# Minibinder mutations at a MobA-like NTP transferase domain

The site on this MobA-like NTP transferase domain-containing protein mixes exposed hydrophobic side chains with acidic and basic loops. A binder must cover the greasy surface while giving partners to the polar groups it takes out of water.

Target sequence: MRIGAIILAAGEGKRLNGRIKALIQIGSVTFLDKAISLLDSPEICERIVVLGYKADEVKRALTFSNVSIAINDFWKNGMTSSLKVGTSNLSKNLDGFMVMPVDLPLLKKETLIKTLETFQKDSSKIVRPRYRKIPGHPVIFPIEFVEKIIELDDNLEPNTILKRSIDRVKYFDTDQSCVKDLDTEVELDLIL

Starting minibinder: MLPPFDPDDPEFRAWLREKIRSSTSGWLVELPPSGDPLDDFDYEDLRAHFEEWVELLRRRRRR

Backbone model:
């Protein structure tokens, strides 16, 4: 099984008082580096980091060499524009692609492995963790969804794809780490 | 001691709607026909999130 991973790190983090979300640290490790290290699995054959807000600064702070960087100059258009950049940079011969936002620094390796295992059992399904009805990340899409994502208007959220494909989404229930994005100063203070 | 669970508390419900928006980064959220994401939550779902909300309120007061 061959999966390409897309790390979404282009956002401004407006509720973080000017801090660069990808570079916030827990125990001297940035959110971005935690996401990259979490994706160390044999099924994941490439890792694309999508940058936008303060891309040069984030690029300079990157400590891993086994990632590709894609710049989204239109990051202000929202997450869909960044996802389109990431999927446009995927190599050929993939079975699927994984979407990982950078702001889930507490995400467990167990959840990543379960997402991969669930996709391996049926690679025709979009695979997504869920905590108490809140869908989370990472998400794996079958490779045929690349074209569907690229065709989205930047103003449309990717859930338009899920509405058209509801019978092709496989959820598994897990702990809250898959939905615990740290994007406010209050949430950060609880961790840091 | 946690306060009694009140699934109709307007501040809790506002917080939970914002958590859904924030936690999904505004994407990949299926909405029920009413347009209110909370219509799909059962009692145990609301209880689990309410306990989180109360814990956040307590910790905020200690700071």

All structures are computed, and each effect comes from comparing predicted interfaces rather than from measurement. Each variant is built on the incumbent, the best design so far.

## The acidic patch and the target's 131–134 loop

Following S to R at position 22 and R to V at position 60, the target is predicted to be bound far worse than by the starting design. Binder S22 hydrogen-bonds to target D181 and D183, while binder R60 only grazes target V186. The variant has no reliable pose, so the cause is unclear.

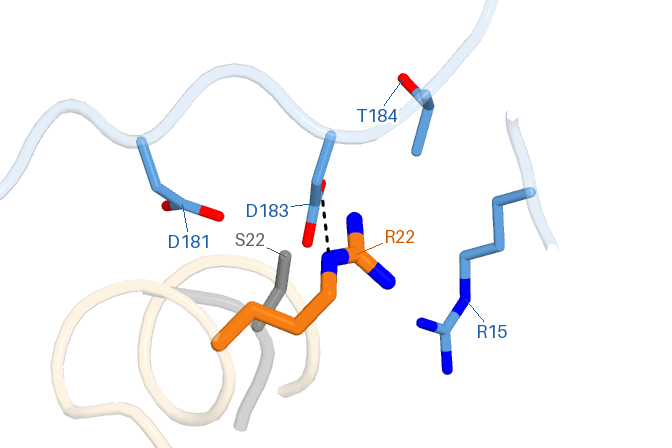
S to R at position 22 near target R15, D181 and D183, with the old side chain gray, the new one orange and target residues blue. In every panel, a dashed line is a polar contact in that particular model; the discussion ignores those that don't recur across predictions.

Following D to Y at position 45 and H to Q at position 49, predicted binding is greatly reduced. Binder D45 forms salt bridges with target R132 and K133, which neutral tyrosine cannot make. Binder H49 lies against target Y131, R132 and I134 and hydrogen-bonds to the R132 backbone. Either loss could explain the uncertain placement.

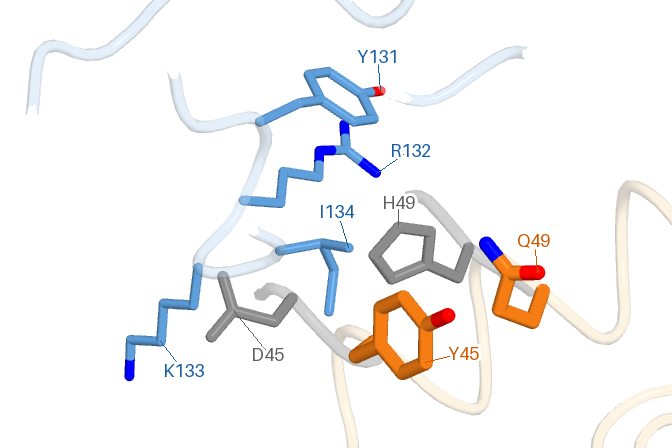
D to Y at position 45 and H to Q at position 49, with target Y131, R132, K133 and I134.

In the variant with L to M at position 28 and H to F at position 49, modelled recognition is far poorer than in the incumbent. Binder L28 contacts target N159 and L162. Phenylalanine keeps a ring at 49 but cannot supply histidine's hydrogen bond. Again no dependable pose emerges.

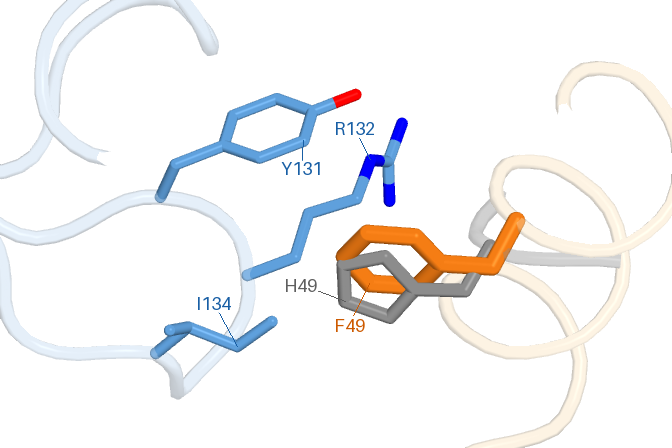
H to F at position 49, with target Y131, R132 and I134.

## The surface around target Q176 and V179

The variant with S to V at position 23 and E to D at position 52 seems, in the model, to bind far more strongly than the incumbent. Binder V23 trades hydrogen bonds to target D181 and the V179 backbone for packing against both residues. Binder D52 trades a salt bridge with target K180 for a hydrogen bond to Q176. Added nonpolar contact may help, but the effects cannot be separated. Both mutations carry forward.

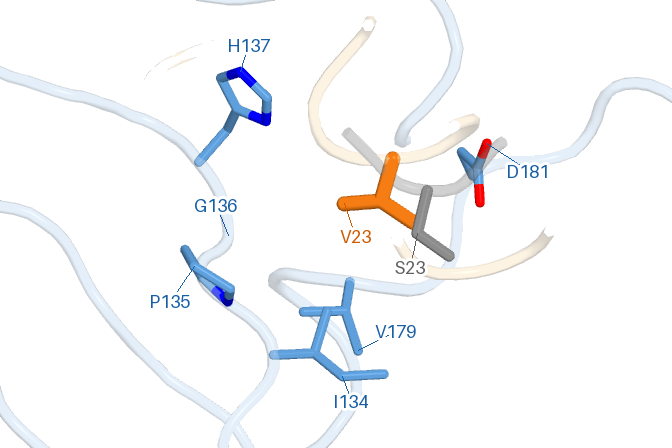
S to V at position 23, with target I134, P135, V179 and D181.

With D to G at position 52 and R to V at position 60, the binder is expected to bind much less tightly. Glycine gives up the hydrogen bond to target Q176 and may destabilize helix 2, while binder V60 only brushes target L182. The pose shifts, and binder L28 loses target F141 and L162.

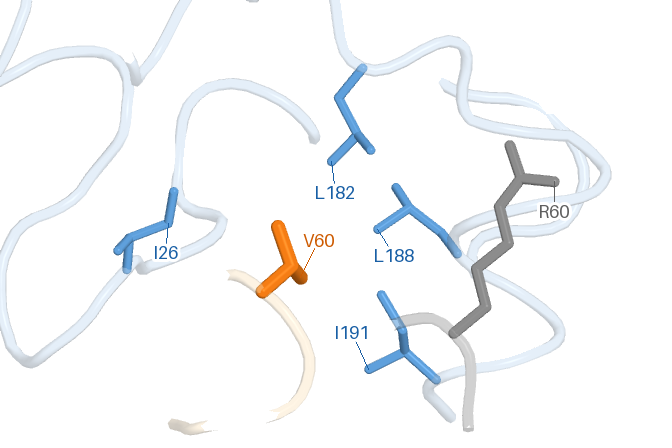
R to V at position 60 near target L182, L188 and I191, with the old binder laid onto the new pose.

## Helix 1 at the acidic patch, and helix 2

Following S to Q at position 22 and R to I at position 59, the target is predicted to be bound far worse. Glutamine may be too long to reproduce serine's hydrogen bonds to target D181 and D183, and isoleucine replaces a long side chain resting on target L190. The new contacts cannot be modelled reliably.

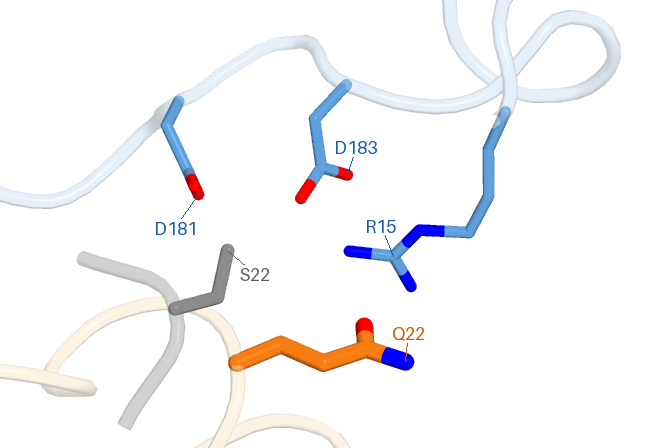
S to Q at position 22, with target R15, D181 and D183.

Following S to R at position 22 and A to V at position 48, predicted binding is enhanced. Binder R22 forms salt bridges with target D181 and E187 and packs against D183, despite the like charge of nearby target R15. Binder V48 adds target Y131 to alanine's contact with R132. Both mutations carry forward. The earlier loss with R22 may therefore reflect the accompanying V60 or the different background.

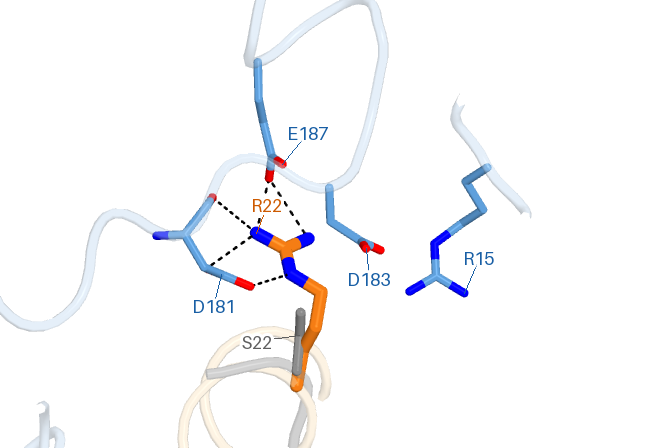
S to R at position 22, with target R15, D181, D183 and E187.

In the variant with R to E at position 22 and R to K at position 59, computed recognition is far poorer than in the incumbent. Binder E22 keeps no stable contact, plausibly repelled by the acidic patch. The binder docks differently: its R59 touched target D189 and L190, whereas K59 pairs with target D183 and E187.

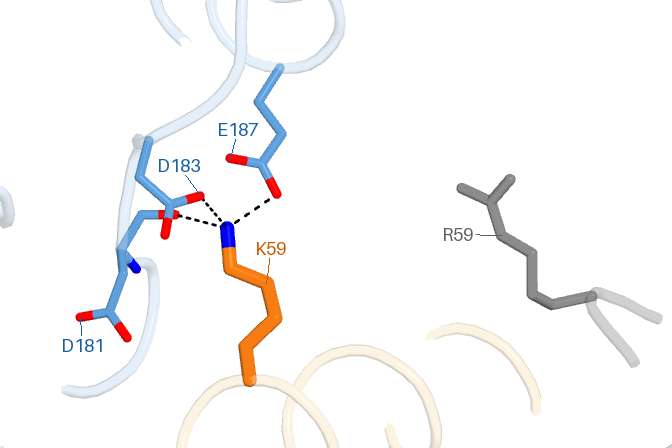
R to K at position 59 near target D181, D183 and E187, with the old binder laid onto the new pose.

The variant with R to I at position 22 and R to F at position 59 seems, by prediction, to bind much less strongly. Binder I22 offers the carboxylates no partner, and binder F59 loses the hydrogen bond to the target D189 backbone, hardly reaching L190. The pose shifts, breaking the salt bridge from binder K19 to target D181.

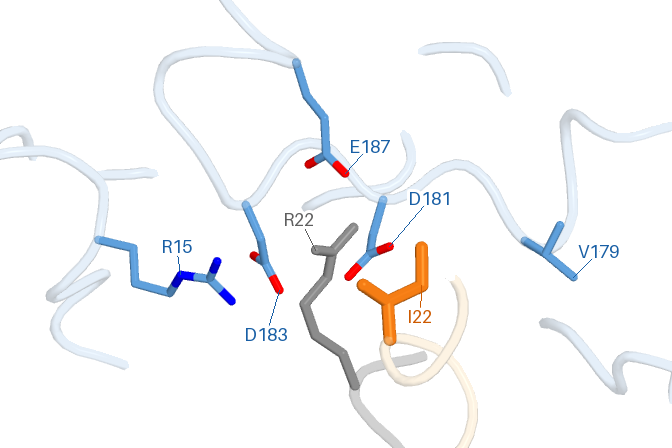
R to I at position 22, with target R15, D181, D183 and E187.

## The hydrophobic patch and the surface around target I134

With L to N at position 28 and F to Y at position 41, the binder is expected to bind much less tightly. In the incumbent, L28 nestles among target I126, F141, L162 and V169. Polar N28 abandons this hydrophobic patch, a likely source of the loss. Binder Y41 retains packing on target K133 and I134 and adds a hydrogen bond to the K133 backbone.

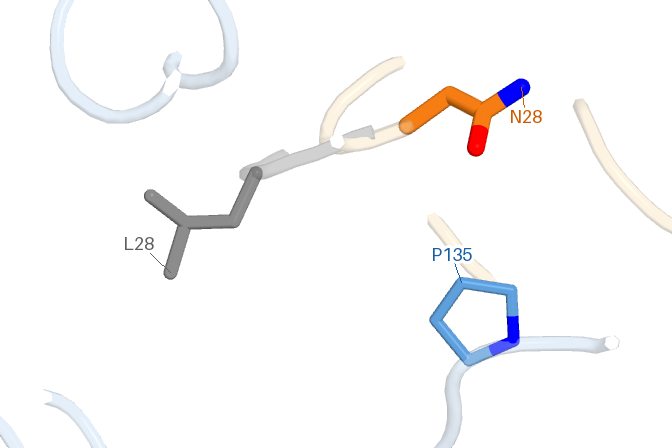
L to N at position 28 near target P135, with the old binder laid onto the new pose.

Following F to Y at position 41 and H to D at position 49, the target is predicted to be bound far worse, with no well-defined pose. Although the neighboring target loop is basic, aspartate probably cannot replace the histidine ring's fit against target Y131, R132 and I134.

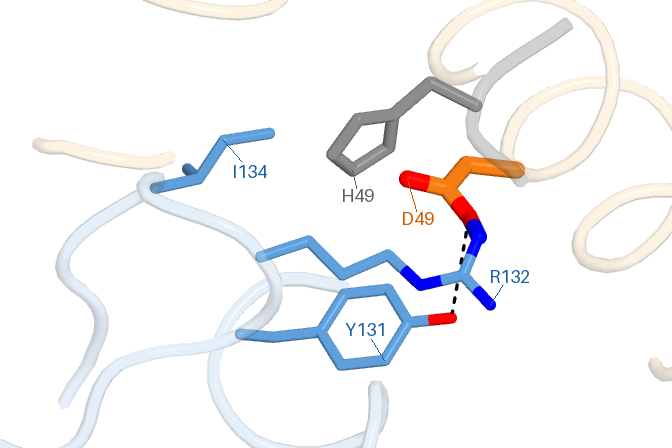
H to D at position 49, with target Y131, R132 and I134.

Following I to V at position 20 and V to L at position 48, modelled binding is greatly reduced. Binder V20 still touches target I134, but binder L48 keeps only target R132 and loses Y131. Hydrogen bonds from binder D52 and R59 also disappear, suggesting that helix 2 seats less well.

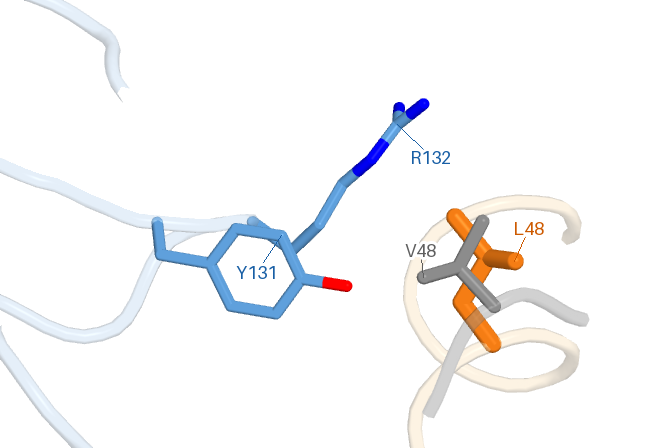
V to L at position 48, with target Y131 and R132.

In the variant with I to T at position 20 and H to R at position 49, predicted recognition is far poorer, and the placement is uncertain. Threonine puts a hydroxyl where isoleucine covered target I134. Arginine replaces the compact ring with a long, positive side chain beside target R132.

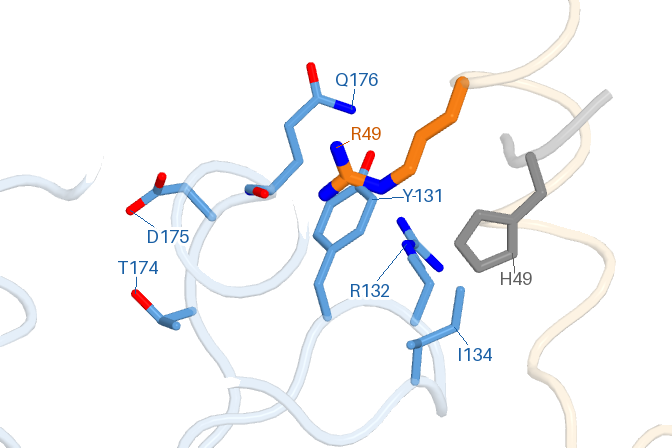
H to R at position 49 near target Y131, R132 and I134, with the variant laid onto the earlier design's pose.

## The binder's loop and flanking helices

The variant with R to S at position 22 and F to Y at position 41 seems, in the model, to bind much less strongly. Binder S22 restores hydrogen bonds to target D181 and D183 but forfeits arginine's salt bridges. Binder Y41 packs as phenylalanine did, while binder L28 loses target I126 and Y171. These changes do not show which mutation dominates.

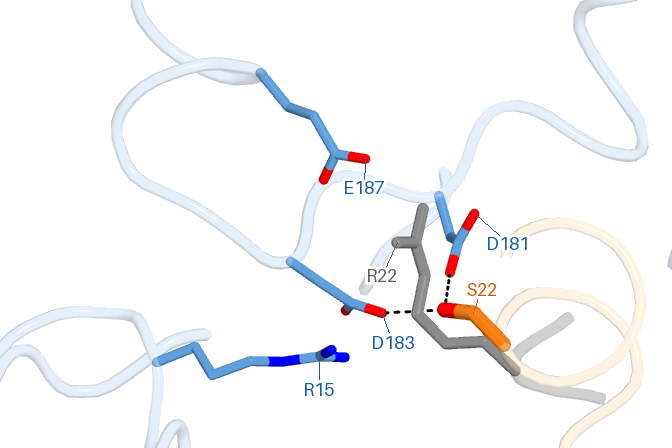
R to S at position 22, with target R15, D181, D183 and E187.

With F to E at position 41 and E to Q at position 44, the binder is expected to bind much less tightly and lacks a trustworthy pose. Binder E44 scarcely contacts target R132, so removing the aromatic cover over target K133 and I134 is the likelier cause.

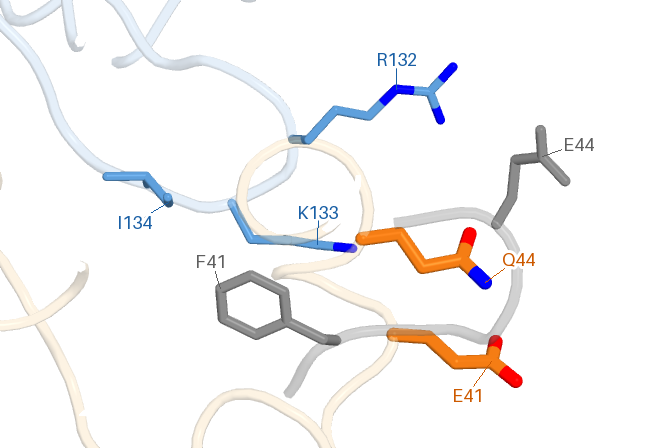
F to E at position 41 and E to Q at position 44 near target R132, K133 and I134, with the variant laid onto the earlier design's pose.

Following S to G at position 25 and E to V at position 55, the target is predicted to be bound far worse, without a settled pose. Binder S25 rests on target M79, and binder E55 only skims target L190. These modest contacts do not explain the loss, though glycine may loosen the loop.

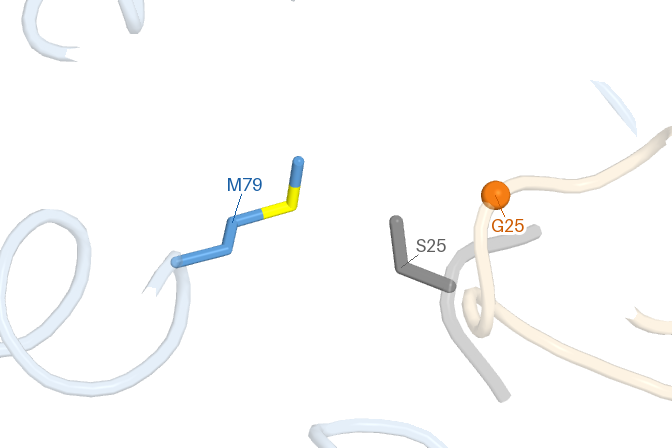
S to G at position 25, with target M79.

## What the target favors

The best design carries binder R22, V23, V48 and D52. It is predicted to bind far better than the start, with a confidently modelled interface.

Final sequence: MLPPFDPDDPEFRAWLREKIRRVTSGWLVELPPSGDPLDDFDYEDLRVHFEDWVELLRRRRRR

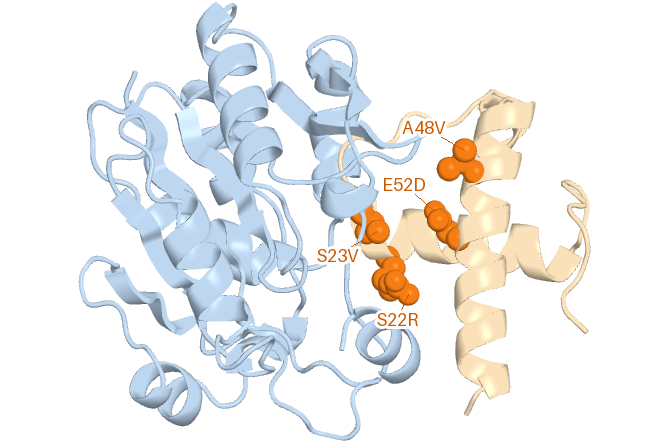
The final complex, with the target pale blue, the binder pale orange and side chains that differ from the start as orange spheres.

Because mutations come in pairs, individual preferences remain inferences. The predictions favor hydrophobic binder residues at 27 and 28: tryptophan against target M79, L83, F141 and P158, and leucine on the neighboring patch. Along the target's 131–134 loop they favor binder I20, aromatic F41, acidic D45, compact V48 and H49, whose every tested replacement accompanies an unreliable pose.

Elsewhere they favor arginine at 22 facing the target's acidic patch, valine at 23 against target V179, aspartate at 52 for target Q176, and arginine at 59 beside target D189 and L190. They disfavor variants with acidic or nonpolar residues at 22, a polar residue at 28, tyrosine or glutamate at 41, leucine at 48, glycine at 25 or 52, or valine at 60.